# Substitutions in a nanobody against RNA polymerase subunit omega

The most distinctive residue at this site was a leucine on a target loop, ringed by aromatic side chains in the starting nanobody complex. The target was DNA-directed RNA polymerase subunit omega from Verrucomicrobiota. All structures and binding outcomes here were computed, not measured.

Target sequence: MRDDYLKEAQKVINDPNVLINVVSRRVKQLRHGNRPLVESLEKLAPEDIALREIIEGKISHELAVIK

Starting nanobody: QVQLVESGGGLVQAGGSLRLSCAVSGRTVSRLEVGWFRQAPGKEREFVAGISGKTGFTYVADSAKGRFTISRDNAKNSVYLQMDSLKPEDTALYYCAAYEPPSYGETVGTETNFYWGQGTQVTVSS

The two are predicted to dock like this:
């Protein structure tokens, strides 16, 4: 898990417990074949894809509401 | 036709700096995911840095973190890679790369075309 993505995602979802739960839930979806909602030239682990999705506003801090 | 033309490569001593430019034509740069890759002799091509088209979010590989900065100038339709604190292991052919994400109603179900520049050589002497 990239610390820089974690720090940026915390600016979007301030509560660390909520953030971790959102990431864990999204990682499950990604591992089950759900399509990533962000673009990346860099190959990312599912945890970092989820963090990018939070940072770029693709999933809501209202607990997995897709925007 | 989308085209990418790199410039700014050269020879520099360790600890030095270079700025690479990628001029984009045939498409508005803010519609593209644009970034830099590099390939050293005998190695596979690797990601260096990228910038997201819509959001402008920048991201860099771990090897470049804290040393390289990617930026975009929409008025010049160009992307830049500022390389500081260069090391001999940064010696490589640097490529600008881009693709247009399908999220804008571009053909869904068709593979996104990647566009590549010709490359610009960066050589860092010890």
């Amino acid at each position: 898990m990239r610390d820089d993505y974690l720090k940026e995602a915390q600016k979007v979802i301030n509560d660390p417990n909520v953030l971790i739960n959102v990431v864990s839930r999204r990682v499950k979806q990604l591992r089950h074949g759900n399509r990533p909602l962000v673009e990346s030239l860099e190959k990312l682990a599912p945890e970092d894809i989820a963090l990018r999705e939070i940072i770029e506003g693709k999933i809501s801090h209202e607990l997995a509401v897709i925007k | 036709q989308v085209q990418l033309v790199e410039s700014g490569g050269g020879l520099v001593q360790a600890g030095g700096s270079l700025r690479l430019s990628c001029a984009v034509s045939g498409r508005t740069v803010s519609r593209l995911e644009v970034g830099w890759f590099r390939q050293a002799p005998g190695k596979e091509r690797e990601f260096v840095a990228g910038i997201s088209g819509k959001t402008g979010f920048t991201y860099v590989a771990d090897s470049a973190k804290g040393r390289f900065t990617i930026s975009r100038d929409n008025a010049k339709n160009s992307v830049y890679l500022q390389m500081d604190s260069l090391k001999p292991e940064d010696t490589a052919l640097y490529y600008c790369a881009a693709y247009e994400p399908p999220s804008y109603g571009e053909t869904v179900g068709t593979e996104t075309n990647f566009y590549w520049g010709q490359g610009t050589q960066v050589t860092v002497s010890s």

Numbering runs sequentially along each chain, without an antibody scheme. Each variant was made from, and compared with, the best design so far, called the reference.

## Y99G

Binder Y99, in CDR3, hydrogen-bonded to target E39 and lay against E39 and L41. Compared with the reference, Y99G produced roughly equivalent predicted binding and was not kept. Glycine only grazed L41, but binder V108 picked up target P36, S40 and I49, which may have compensated.

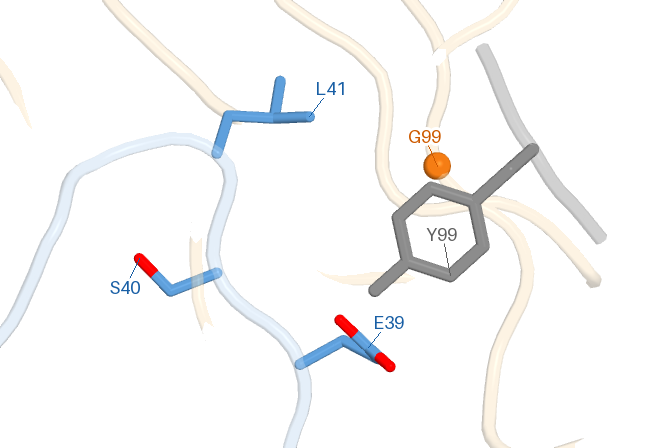
Y99G near target E39, S40 and L41, with the old side chain in gray, the new in orange and target residues in blue. Each close-up shows one of several predicted models, with close polar atoms joined by dashes; the discussion ignores those that don't recur across predictions.

## F57Q

Binder F57, in CDR2, rested against target Y5, R52, I55 and E56. Predicted engagement by the F57Q variant waned sharply. No reliable pose emerged; presumably a polar amide could not replace a broad ring on this helical surface.

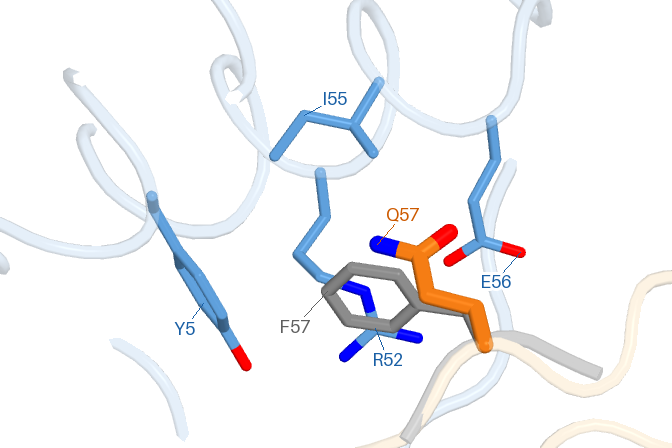
F57Q laid onto the earlier pose, with target Y5, R52, I55 and E56.

## E106G

Binder E106, in CDR3, had no lasting target contact. The way I see it, E106G was a predicted gain for binding, and it became the reference.

Glycine skimmed target residues R35 through E39. Binder Y99 gained a hydrogen bond to the target S40 backbone, and binder V108 met target P36 and S40. Meanwhile, binder T55 lost its hydrogen bond to target E56, and binder F57 and Y59 left target Y5. Added flexibility, or less negative charge near E39, probably let CDR3 settle along the target loop.

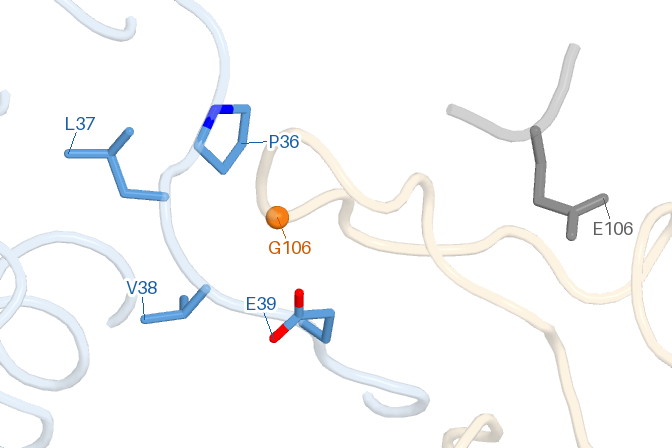
E106G, with the old binder laid onto the new pose beside target P36, L37, V38 and E39.

## E100N

Binder E100, also in CDR3, lacked a steady target partner. Against the reference, E100N produced looser predicted binding. Asparagine found no partner either, but the pose shifted. Binder Y99 lost its contacts with target S40 and L41, while some starting contacts returned. The glutamate may have shaped CDR3 indirectly.

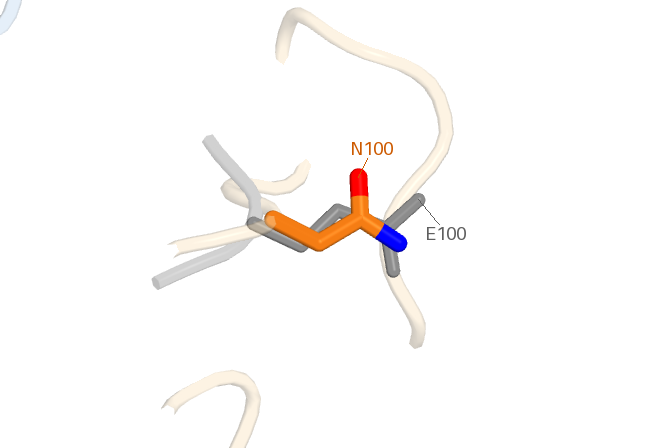
E100N, with no target residue near enough to draw.

## G105H

Binder G105, in CDR3, lightly brushed target R35 and E39. Modelled engagement by the G105H variant persisted essentially unchanged, so the reference stayed. Histidine leaned on R35, while binder Y99 lost its bond to the target S40 backbone, possibly an even trade.

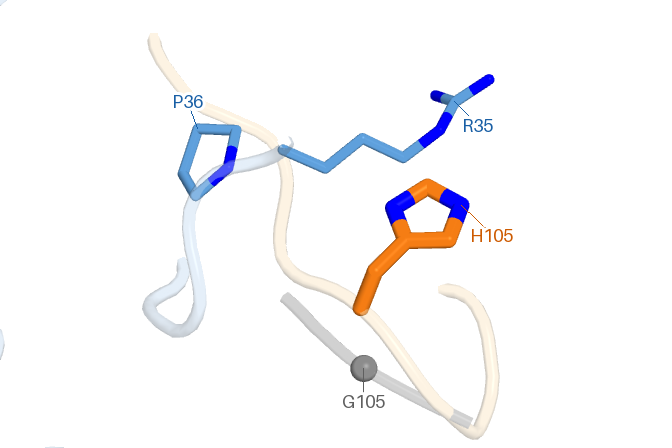
G105H beside target R35 and P36.

## T107N

Binder T107, in CDR3, shared a backbone-to-backbone hydrogen bond with target V38. I read T107N as a gain for predicted binding, and it joined E106G in the reference.

The N107 backbone bonded instead to target E39 and the S40 backbone, and binder Y99 regained packing against E39. Since these bonds used the main chain, asparagine probably helped by favoring a different local conformation.

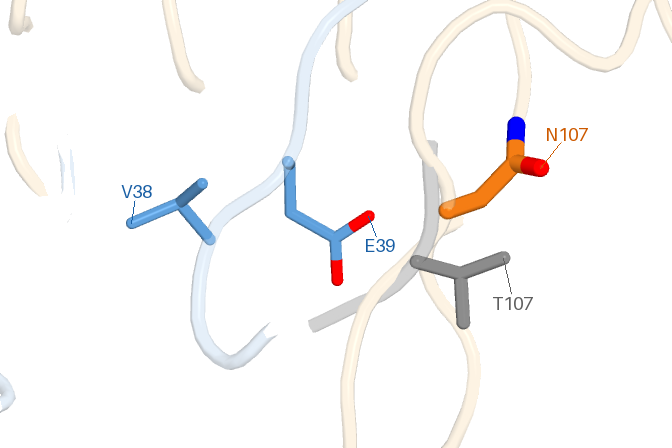
T107N beside target V38 and E39.

## Y59F

Binder Y59, in CDR2, sat against target S40, E42 and R52 and hydrogen-bonded to the L41 backbone. Y59F produced far looser predicted binding than the reference. The variant could not be placed with confidence. Phenylalanine lacks only the hydroxyl, which suggests that this hydrogen bond was an anchor.

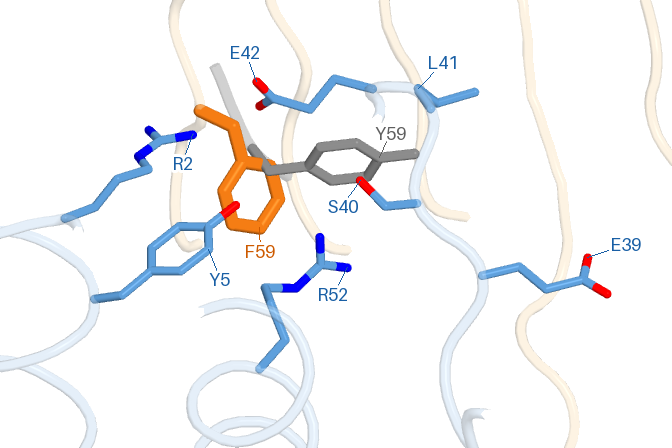
Y59F among target residues including S40, L41, E42 and R52.

## E33N

Binder E33, in CDR1, lay against target E39. Computed engagement by the E33N variant fell steeply. Asparagine still touched E39, but three binder-to-target contacts disappeared: the G106–P36 and N107–E39 hydrogen bonds and V108–S40 packing. Despite sitting beside another acid, E33 apparently helped hold CDR3 in place.

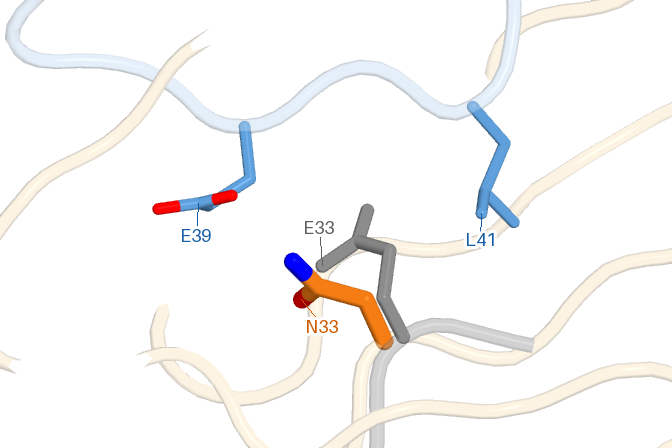
E33N beside target E39 and L41.

## Y59D

This substitution put aspartate in place of binder Y59, which contacted target S40, L41, E42 and R52. To my eye, Y59D was a large predicted loss for binding. There was no dependable pose. Aspartate was probably too short to reach the L41 backbone, and its charge may have repelled E42.

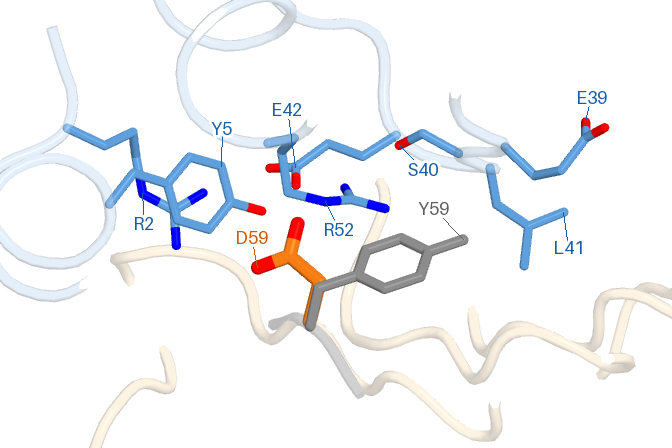
Y59D laid onto the earlier pose, with target residues including S40, L41, E42 and R52.

## G35L

Binder G35, in CDR1, made only glancing contact with target L41. Relative to the reference, G35L produced much looser predicted binding. The modelling yielded no convincing arrangement. I suspect the added bulk filled the space that target L41 needed.

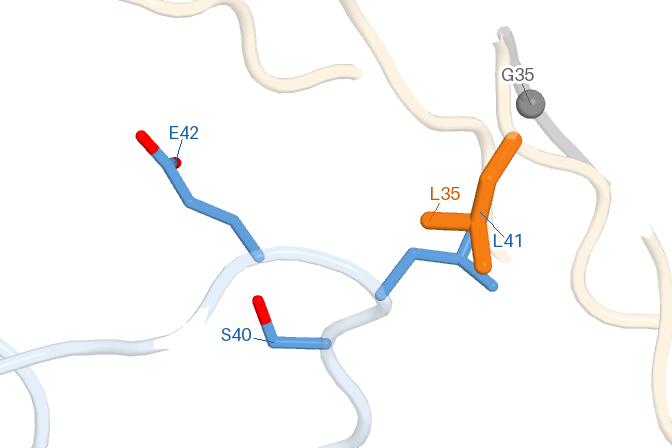
G35L laid onto the earlier pose, with target S40, L41 and E42.

## A97G

Binder A97, at the base of CDR3, just reached target L41. Predicted engagement by the A97G variant waned greatly. Glycine had no stable target contact, binder Y99 stopped packing against target E39, and the G106–P36 and N107–E39 bonds to the target vanished. The methyl group may have braced the loop from below.

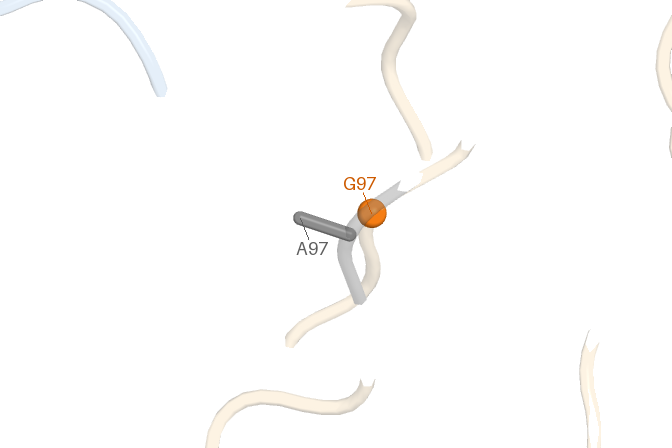
A97G, with no target residue within drawing range.

## Y59E

Here glutamate replaced binder Y59, the ring lying between target S40, E42 and R52. As I see it, Y59E was a heavy loss for predicted binding. No trustworthy pose resulted. A longer acid apparently served no better than aspartate, even with R52 nearby, perhaps because neither carboxylate can donate a hydrogen bond as tyrosine does.

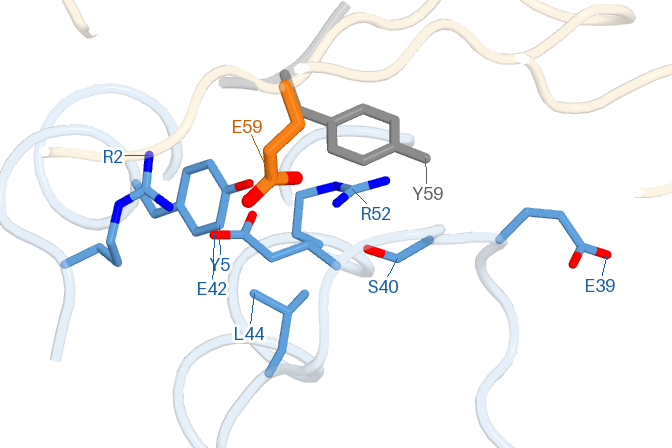
Y59E laid onto the earlier pose, with target residues including S40, E42 and R52.

## G109N

Binder G109, in CDR3, formed a main-chain hydrogen bond with the target S40 backbone. G109N produced far looser computed binding than the reference. That bond went, along with G106–P36 and N107–E39, although binder T55 and F57 regained target E56 and Y5, respectively. The loop likely needed glycine's small size or backbone freedom here.

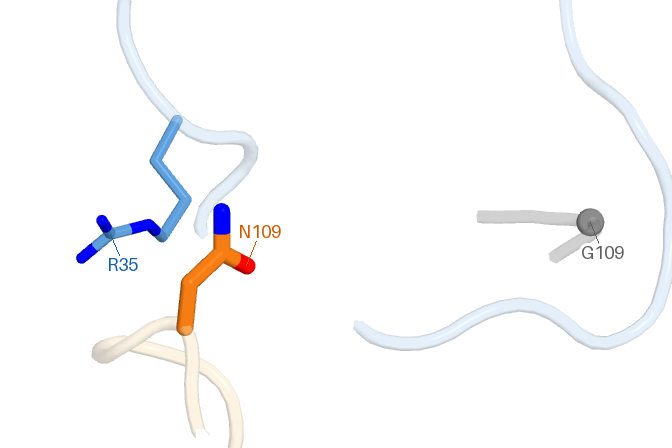
G109N, with the old binder laid onto the new pose near target R35.

## V34A

Binder V34, in CDR1, had marginal contact with target L41. Expected engagement by the V34A variant held about steady, and the substitution was not carried forward. Alanine grazed L41 too, suggesting that valine's extra bulk contributed little to the interface.

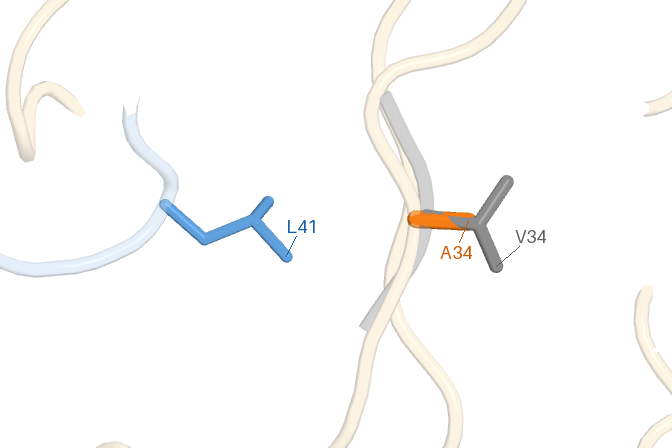
V34A near target L41.

## F57G

In the reference, binder F57 covered target R52, I55 and E56. I count F57G as a major predicted loss for binding. The variant had no well-defined pose. Together with F57Q, this pointed to a need for a large hydrophobic side chain, although other aromatics went untested.

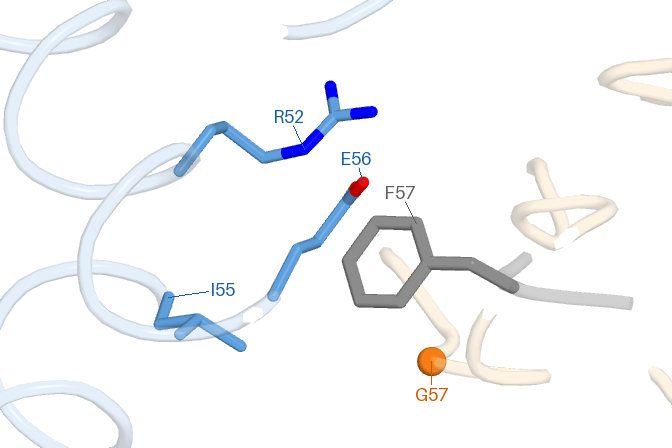
F57G beside target R52, I55 and E56.

## G105P

Binder G105 now lightly touched target R35, P36 and E39. Compared with the reference, G105P produced looser predicted binding. Proline met target L37 and the binder G106 backbone bonded to target E39, but binder Y99 lost its hold on E39 and L41. Because histidine had been tolerated, proline's backbone constraint seemed a likelier cause than its size.

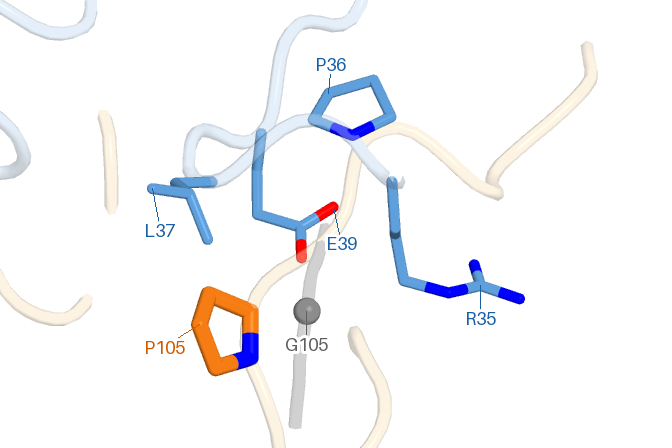
G105P beside target R35, P36, L37 and E39.

## The resulting design and what the target wants

The best design was E106G+T107N. Its predicted binding was far better than that of the starting nanobody, with moderate confidence in the modelled interface.

Final nanobody: QVQLVESGGGLVQAGGSLRLSCAVSGRTVSRLEVGWFRQAPGKEREFVAGISGKTGFTYVADSAKGRFTISRDNAKNSVYLQMDSLKPEDTALYYCAAYEPPSYGGNVGTETNFYWGQGTQVTVSS

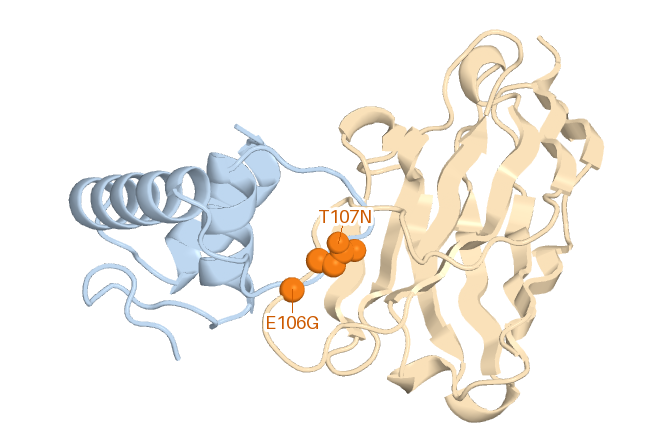
The whole final complex, with the target pale blue, the binder pale orange and side chains that differ from the start as orange spheres.

The predictions favored an aromatic cradle for target L41, formed by binder F37, F47, Y99 and F114, with small G35 and A97 nearby. Of those rings only Y99 was varied, and it was dispensable in the starting design. In CDR2, they favored phenylalanine at 57 against target R52, I55 and E56, and tyrosine at 59 to hydrogen-bond to the L41 backbone.

They also favored a CDR3 backbone running along target P36 to S40, with glycine at 106 and 109, asparagine at 107 and hydrophobic V108 against target P36, L44 and I49. Binder E33 and E100 seemed worth keeping as indirect supports. On this evidence I would avoid bulk at binder position 35, glycine at 97, proline at 105, and removing either the F57 ring or the Y59 hydroxyl.